# Shaping a minibinder against a TfoX N-terminal domain

The target is a bacterial TfoX N-terminal domain-containing protein, possibly just one domain of it.

Target sequence: MGHQDFAAIVLDRLLPLGEVGARAMFGCRGLYCDGTFFGIVQGERLYLKTDPATRPAYERRGMGPFRPNARQTIASFYEVPADVLTRDDELLAWAHAAVAAQRRLKAAGHRRARQSRPGEVDAER

Starting binder, 88 residues: SNMTPAEKEKRARDIFDFAMHMVSLIIDSYLKKNLPGLSDEEKQAIKDRVIKRYKPRIEKIAAELDTAKMEALFESVVKEIDEVLKEQ

Predicted starting complex, target first:
Amino acid sequence: MGHQDFAAIVLDRLLPLGEVGARAMFGCRGLYCDGTFFGIVQGERLYLKTDPATRPAYERRGMGPFRPNARQTIASFYEVPADVLTRDDELLAWAHAAVAAQRRLKAAGHRRARQSRPGEVDAER
Amino acid sequence: SNMTPAEKEKRARDIFDFAMHMVSLIIDSYLKKNLPGLSDEEKQAIKDRVIKRYKPRIEKIAAELDTAKMEALFESVVKEIDEVLKEQ
Repeated sequence: MGHQDFAAIVLDRLLPLGEVGARAMFGCRGLYCDGTFFGIVQGERLYLKTDPATRPAYERRGMGPFRPNARQTIASFYEVPADVLTRDDELLAWAHAAVAAQRRLKAAGHRRARQSRPGEVDAER
Repeated sequence: SNMTPAEKEKRARDIFDFAMHMVSLIIDSYLKKNLPGLSDEEKQAIKDRVIKRYKPRIEKIAAELDTAKMEALFESVVKEIDEVLKEQ
């Protein structure tokens, strides 16, 4: 398995999730499903979007948040443990939850922005 | 090898889109950790102001396809948040 592209391997296993792809940059890759950013690959590590409901399962396995560099931490993306990475059904379930968490966050932001003035179009974001 | 103008534009857009996500996530994590007493609306306002300052810089660096310069830009995000907070 030498220097196979880990992100490509992960995306191949996630094909049932939807239209998945990666955007490569900065020594890592962002993973997208139908336009929703849900994961990050750095080296041979996969990080997935979490929320308060899903994060405890990562923490119980001793997983930590994504660190893009030595000084910064992305607290909402957590490393996927090896036992999940080796099982297609588990990986798919956790990735599906990551996409759902990101979509709920985006939907909640829209509701808050429109709460006082329904129908108003958002400015550039 | 020679990139077509269309291929170069797509790569620049991909670099730009991912960089915008990274800046957004760095800001969210910093505000949650360091200013937990702010409301979600207040955090969003600070985030929008920081992103507004970073967006043209990210656009320029992405158009240059300069991913190393982009990584250096990410390391400065905390200082920019502090500058925005001083102006409040």

The site is built mainly from strands and loops. Helix 1 of the binder runs from the target's R23, past M25, F26, Y32 and F37, to the loop holding Q72, T73, I74 and A75. Helix 3 of the binder also rests against the target's F26.

All structures and binding outcomes here are computed predictions, and none has been measured in an assay. Every mutation is in the binder, and each variant is made from the running best and compared with it.

## Helix 1 and its neighbours across the site

Which tag fits the prediction for D to L at position 14 with S to L at position 29: better, worse or tie?

Result: Worse, by a wide margin. In the starting design, the binder's D14 lies against the target's R23, and its S29 hydrogen-bonds to the backbone of the target's T73 and A75. The variant has no reliable pose, so its contacts cannot be read. Leucine offers neither a negative charge beside the arginine nor a hydroxyl for the loop, and either loss could matter. The starting design remains the running best.

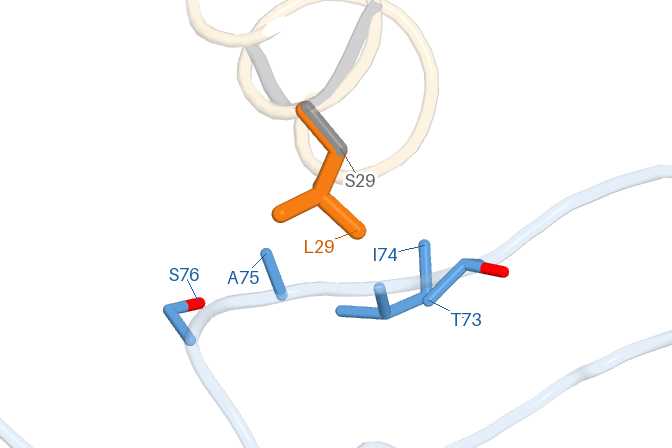
S to L at position 29, laid onto the earlier pose near target T73, I74, A75 and S76, with the old side chain gray, the new one orange and the target's residues blue. These views use one predicted model apiece and draw its polar contacts as dashes; the text follows the consensus of the predictions, so the two can differ.

In the computational model, does H to L at position 21 with E to F at position 71 tighten or loosen the complex?

Result: It loosens the modelled complex. The binder's H21 packs against the target's Y32 and F37 and hydrogen-bonds to Y32, while E71, on binder helix 3, leans on the target's F26. The model cannot place the variant with confidence. Leucine cannot make the histidine's hydrogen bond, which is a plausible cost, but the new phenylalanine may contribute too. Neither mutation is kept.

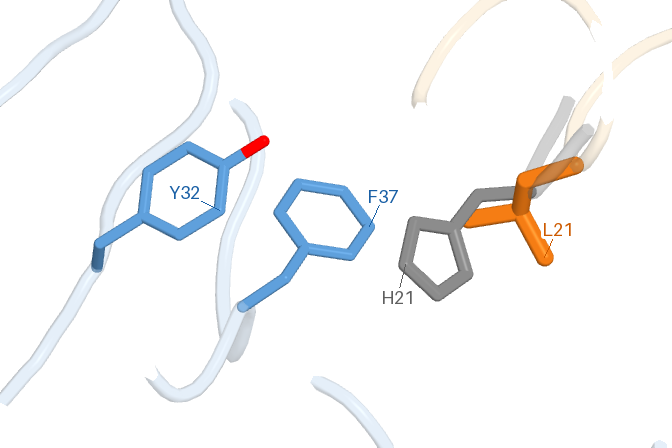
H to L at position 21, beside target Y32 and F37.

Would S to F at position 29 leave the binder binding any differently from the running best?

Result: Yes, it is predicted to bind far more weakly. This variant isolates position 29, and no dependable pose emerges. Serine is small enough to sit close to the target's backbone at T73 and A75 and bond to it. Phenylalanine removes the hydroxyl and adds a bulky ring, so it probably gives up those bonds and may also crowd the loop. S29 stays.

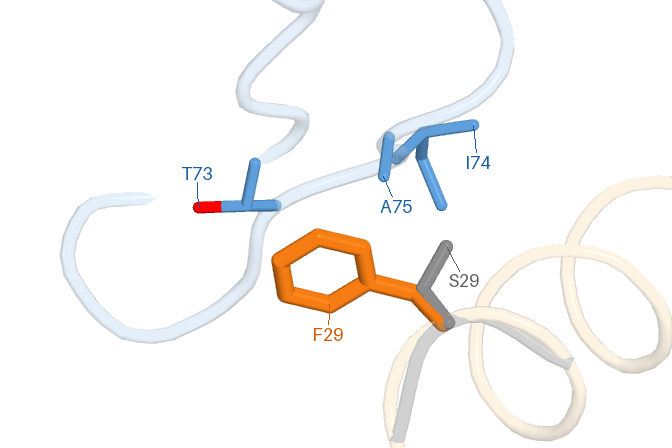
S to F at position 29, laid onto the earlier pose near target T73, I74 and A75.

Would L to N at position 25 with D to R at position 40 disrupt binding?

Result: Yes, predicted binding is disrupted. The binder's L25 sits in a nonpolar patch formed by the target's F37, I74 and F77, and D40, on binder helix 2, only grazes the target's R112. The variant's placement is uncertain. A short polar asparagine may give up packing without finding a new partner, and arginine at 40 could repel R112. The two effects cannot be separated, and both mutations are dropped.

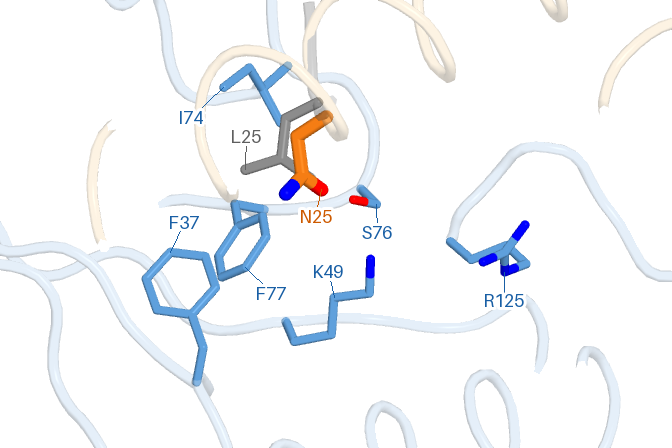
L to N at position 25, among target F37, K49, I74, S76 and F77.

After L to D at position 25 with T to Y at position 67, does the binder attach better than before?

Result: No, it is expected to attach less well. Again there is no trustworthy pose. Aspartate holds its charge close to the binder's backbone, where it may be buried against the target's F37, I74 and F77 without compensation. Tyrosine is also much larger than the binder's T67, which rests on the target's F26. Either could be responsible, and the running best is unchanged.

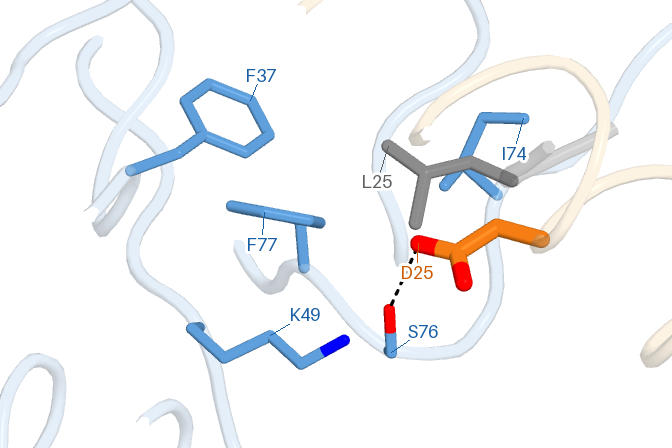
L to D at position 25, among target F37, K49, I74, S76 and F77.

Where does M to P at position 22 land relative to the running best?

Result: Far below it in predicted binding. The binder's M22 reaches from helix 1 to the target's F66 and P68, and the variant finds no convincing position on the target. Proline lacks both methionine's reach and the backbone NH that a helix needs, so it likely distorts the helix that carries most of the interface. M22 is retained.

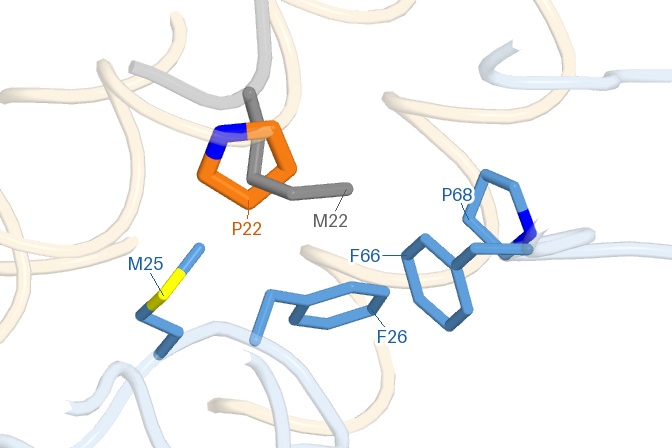
M to P at position 22, near target M25, F26, F66 and P68.

## The R23 edge and the nonpolar centre

Is D to I at position 17 predicted to be better, worse or a tie?

Result: Better, by a wide margin. The binder's D17 forms a salt bridge with the target's R23, whereas I17 packs against that arginine. The binder's F18 gains contact with the target's I40 and loses F26, and the binder's M22 loses the target's P68.

Arginine has a hydrocarbon stretch beneath its charged tip, and covering it may be worth more than an exposed salt bridge. R23 also still has a charged partner, since the binder's D14 forms a salt bridge with it in this variant. I17 is carried forward in the new running best.

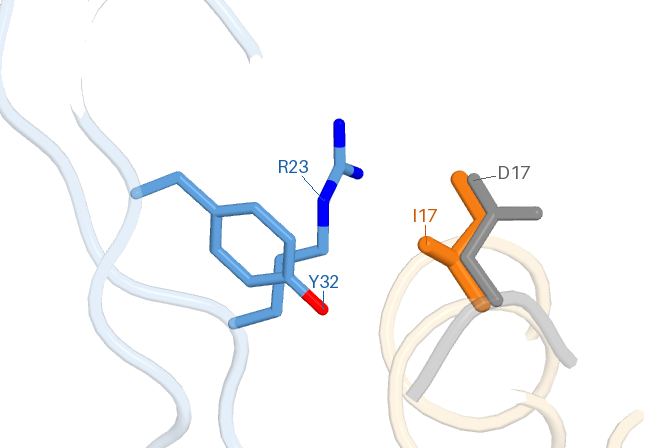
D to I at position 17, beside target R23 and Y32.

Does D to R at position 14 with I to N at position 26 tighten or loosen the modelled complex?

Result: It loosens the modelled complex greatly. The binder's R14 still touches the target's R23, but the salt bridge is gone. N26 touches the target's Q72 and I74 as I26 does, now with a polar side chain.

The binder shifts: its I17, F18 and M22 lose the target's R23, I40 and F66, respectively. Its A19 and M22 gain the target's F26, and its M70 gains the target's M25. Charge repulsion and poorer nonpolar packing are both plausible causes. Neither mutation is kept.

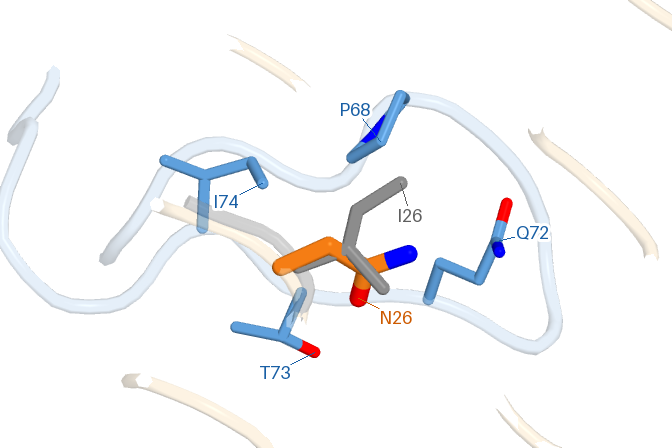
I to N at position 26, near target P68, Q72, T73 and I74.

Would L to F at position 25 with E to T at position 41 change how the binder binds?

Result: Yes, modelled binding is far weaker. The binder's F25 meets the same target residues as leucine, F37, I74 and F77, and position 41 has no lasting target contact either way. The binder's F18 loses the target's I40, while its M22 gains P68 and I74 and its D40 forms a salt bridge with R112.

These contacts do not explain so large a drop. The ring may fit the patch awkwardly, or threonine may weaken binder helix 2. The variant is set aside.

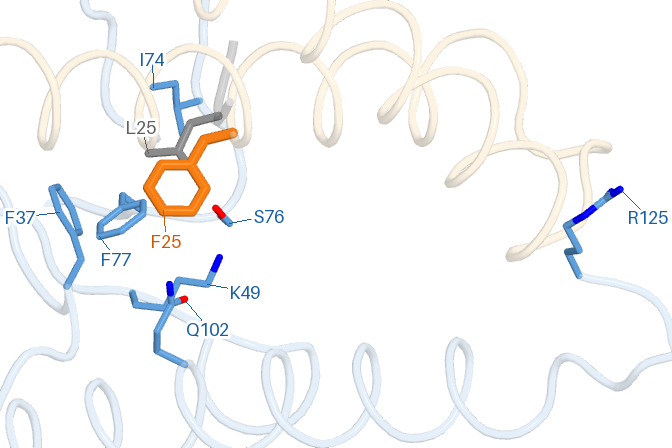
L to F at position 25, among target F37, K49, I74, S76, F77 and Q102.

Would Q to F at position 44 with V to L at position 77 disrupt binding?

Result: No, predicted binding looks undisturbed. The binder's Q44 only brushes the target's R125, and F44 makes no consistent contact. The binder's V77 has no regular target partner, and L77 just reaches the target's Q72. Elsewhere, binder A19 and M22 gain target M25 and I74, respectively, while binder F18 loses target I40. Both mutated positions seem too peripheral for extra nonpolar surface to help, and the running best stands.

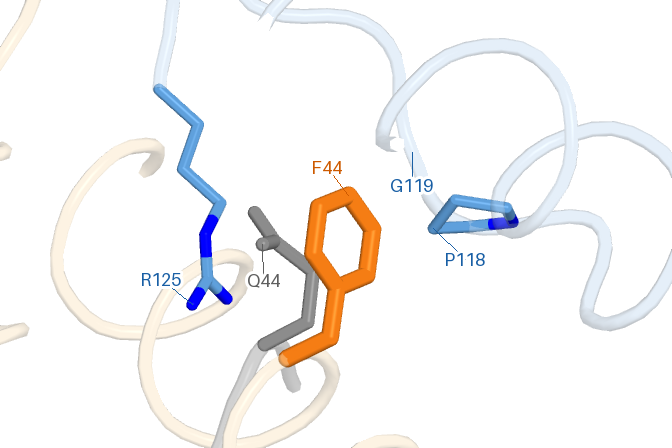
Q to F at position 44, near target P118, G119 and R125.

With F to Y at position 18 and S to A at position 29, does the binder attach better?

Result: No, it is predicted to attach far less well. In the running best, the binder's F18 nestles among the target's R23, M25, C28, R29, G30, F37 and I40. The variant cannot be positioned reliably. One mutation adds a hydroxyl where there may be no room or partner for it, and the other removes the hydroxyl that bonds to the target's T73 and A75. Their shares of the loss are unknown, and both are discarded.

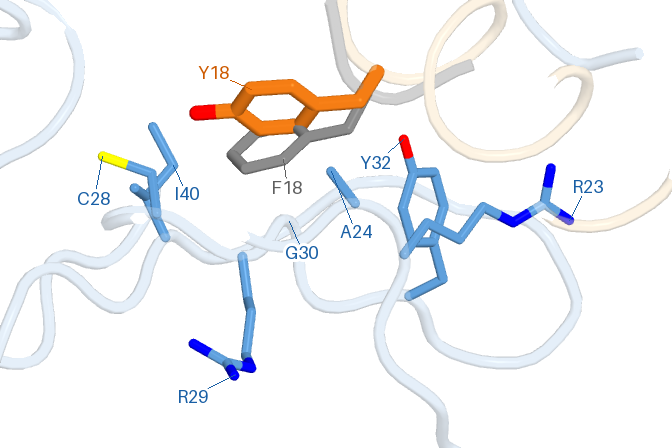
F to Y at position 18, among target R23, A24, C28, R29, G30, Y32 and I40.

Where does L to I at position 25 with L to A at position 65 land relative to the running best?

Result: Above it in predicted binding. The binder's I25 keeps the packing against the target's F37, I74 and F77. In a binder loop, L65 has no steady target contact, while A65 lightly touches the target's F26. The binder's S29 also gains packing against the target's I74, and its E75 against N69.

Isoleucine's different branching may seat the helix more snugly, or the smaller loop residue may let the binder settle. Neither can be credited alone, and both are carried forward in the new running best.

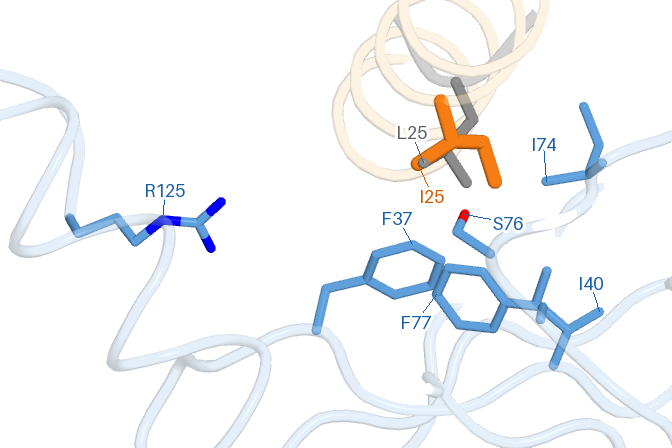
L to I at position 25, among target F37, I40, I74, S76 and F77.

## Along the target's loops

Which tag does the prediction give S to M at position 29: better, worse or tie?

Result: Worse, and greatly so. The binder's M29 packs against the target's I74 and A75, but the backbone hydrogen bonds to T73 and A75 disappear. Binder I26 loses target Q72 and I74, and binder M22 trades target F66 for I74. Binder I17 gains target Y32, while binder R13 comes near the like-charged target R23.

Every replacement tried at position 29 lacks the hydroxyl, which suggests that these bonds hold the helix in register. S29 stays.

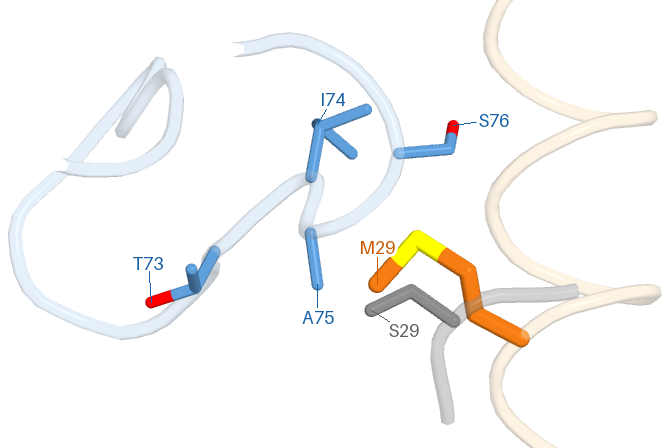
S to M at position 29, beside target T73, I74, A75 and S76.

In the model, does I to E at position 25 tighten or loosen the complex?

Result: Neither; the modelled complex is about as tight as before. The binder's E25 loses the target's F37 but still packs against I74 and F77. It adds a salt bridge with the target's K49 and hydrogen bonds to S76 and Q102. Binder F18 and M22 gain target R23 and I74, respectively, binder S29 loses its packing on I74, and binder R13 approaches the positive charge of R23.

Glutamate is longer than aspartate or asparagine, so it may reach polar partners that they cannot, offsetting the lost packing. With no clear gain, I25 stays.

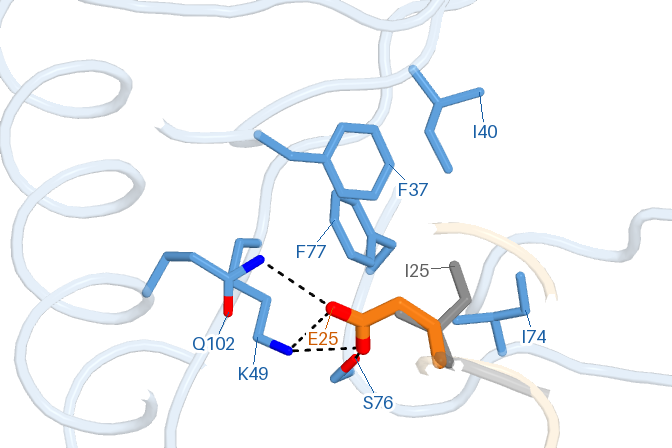
I to E at position 25, among target F37, K49, I74, S76, F77 and Q102.

Would E to A at position 75 leave the binder binding any differently?

Result: No, essentially no differently in the prediction. E75, on binder helix 3, packs against the target's N69 and forms a salt bridge with R71. Alanine gives up both and only skims the target's Q72, while binder I17 gains target Y32. The salt bridge apparently adds little, perhaps because water competes for it. The running best keeps E75.

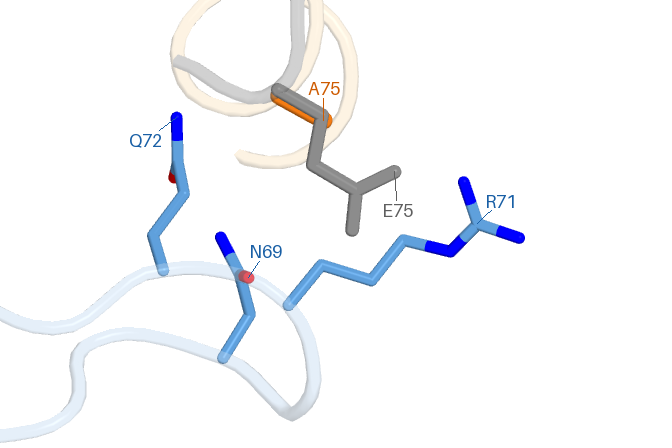
E to A at position 75, near target N69, R71 and Q72.

Would I to L at position 15 disrupt binding?

Result: Yes, predicted binding is severely disrupted. The binder's I15 packs against the target's M25 and F26, and the variant yields no reliable pose to show what changes. Leucine has the same size and nonpolar character but branches farther from the backbone, so precise shape probably matters here. I15 is retained.

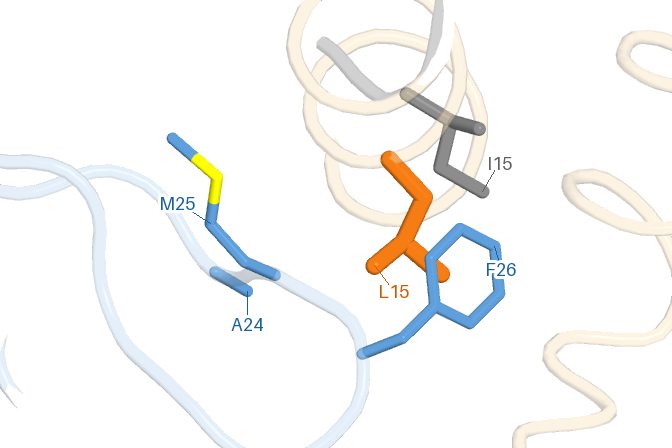
I to L at position 15, beside target A24, M25 and F26.

## What this target wants from a binder

The overall best design carries D to I at position 17, L to I at position 25 and L to A at position 65. It is predicted to bind far better than the starting design, with a confidently modelled interface.

Final sequence: SNMTPAEKEKRARDIFIFAMHMVSIIIDSYLKKNLPGLSDEEKQAIKDRVIKRYKPRIEKIAAEADTAKMEALFESVVKEIDEVLKEQ

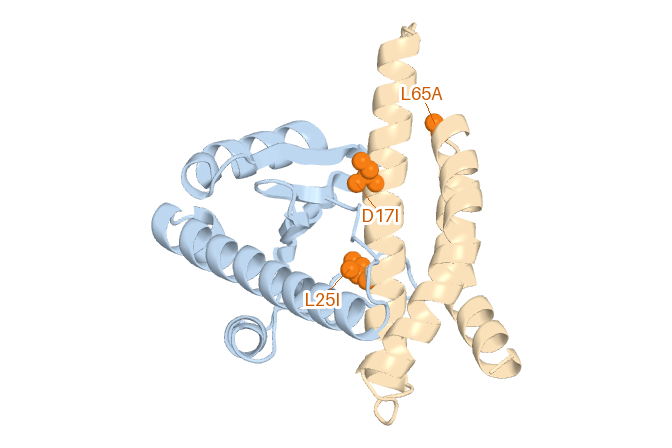
The whole final complex, with the target pale blue, the binder pale orange and the side chains that differ from the start as orange spheres.

The predictions favor an interface carried by binder helix 1. At one end, they favor isoleucine at 15 against the target's M25 and F26, and isoleucine at 17 against R23, with the binder's D14 supplying the salt bridge. At the other, they favor serine at 29, bonded to the backbone of the target's T73 and A75.

Between these, the best design keeps F18 in its pocket, H21 bonded to the target's Y32, M22 on the target's F66 and I26 on the target's I74. Of these binder positions, only 22 is varied alone, so the evidence for the others is weaker. Position 25 suits a leucine-sized nonpolar residue, with isoleucine favored in combination with A65, or a glutamate that reaches the target's K49. On binder helix 3, T67 and M70 cover the target's F26.

The predictions argue against replacing S29 with a nonpolar residue, putting proline at 22 or exchanging I15 for leucine. Paired mutations also cast doubt on a short polar or aromatic side chain at 25 and on losing the acid at 14. The changes tried at binder positions 44, 75 and 77 make little predicted difference.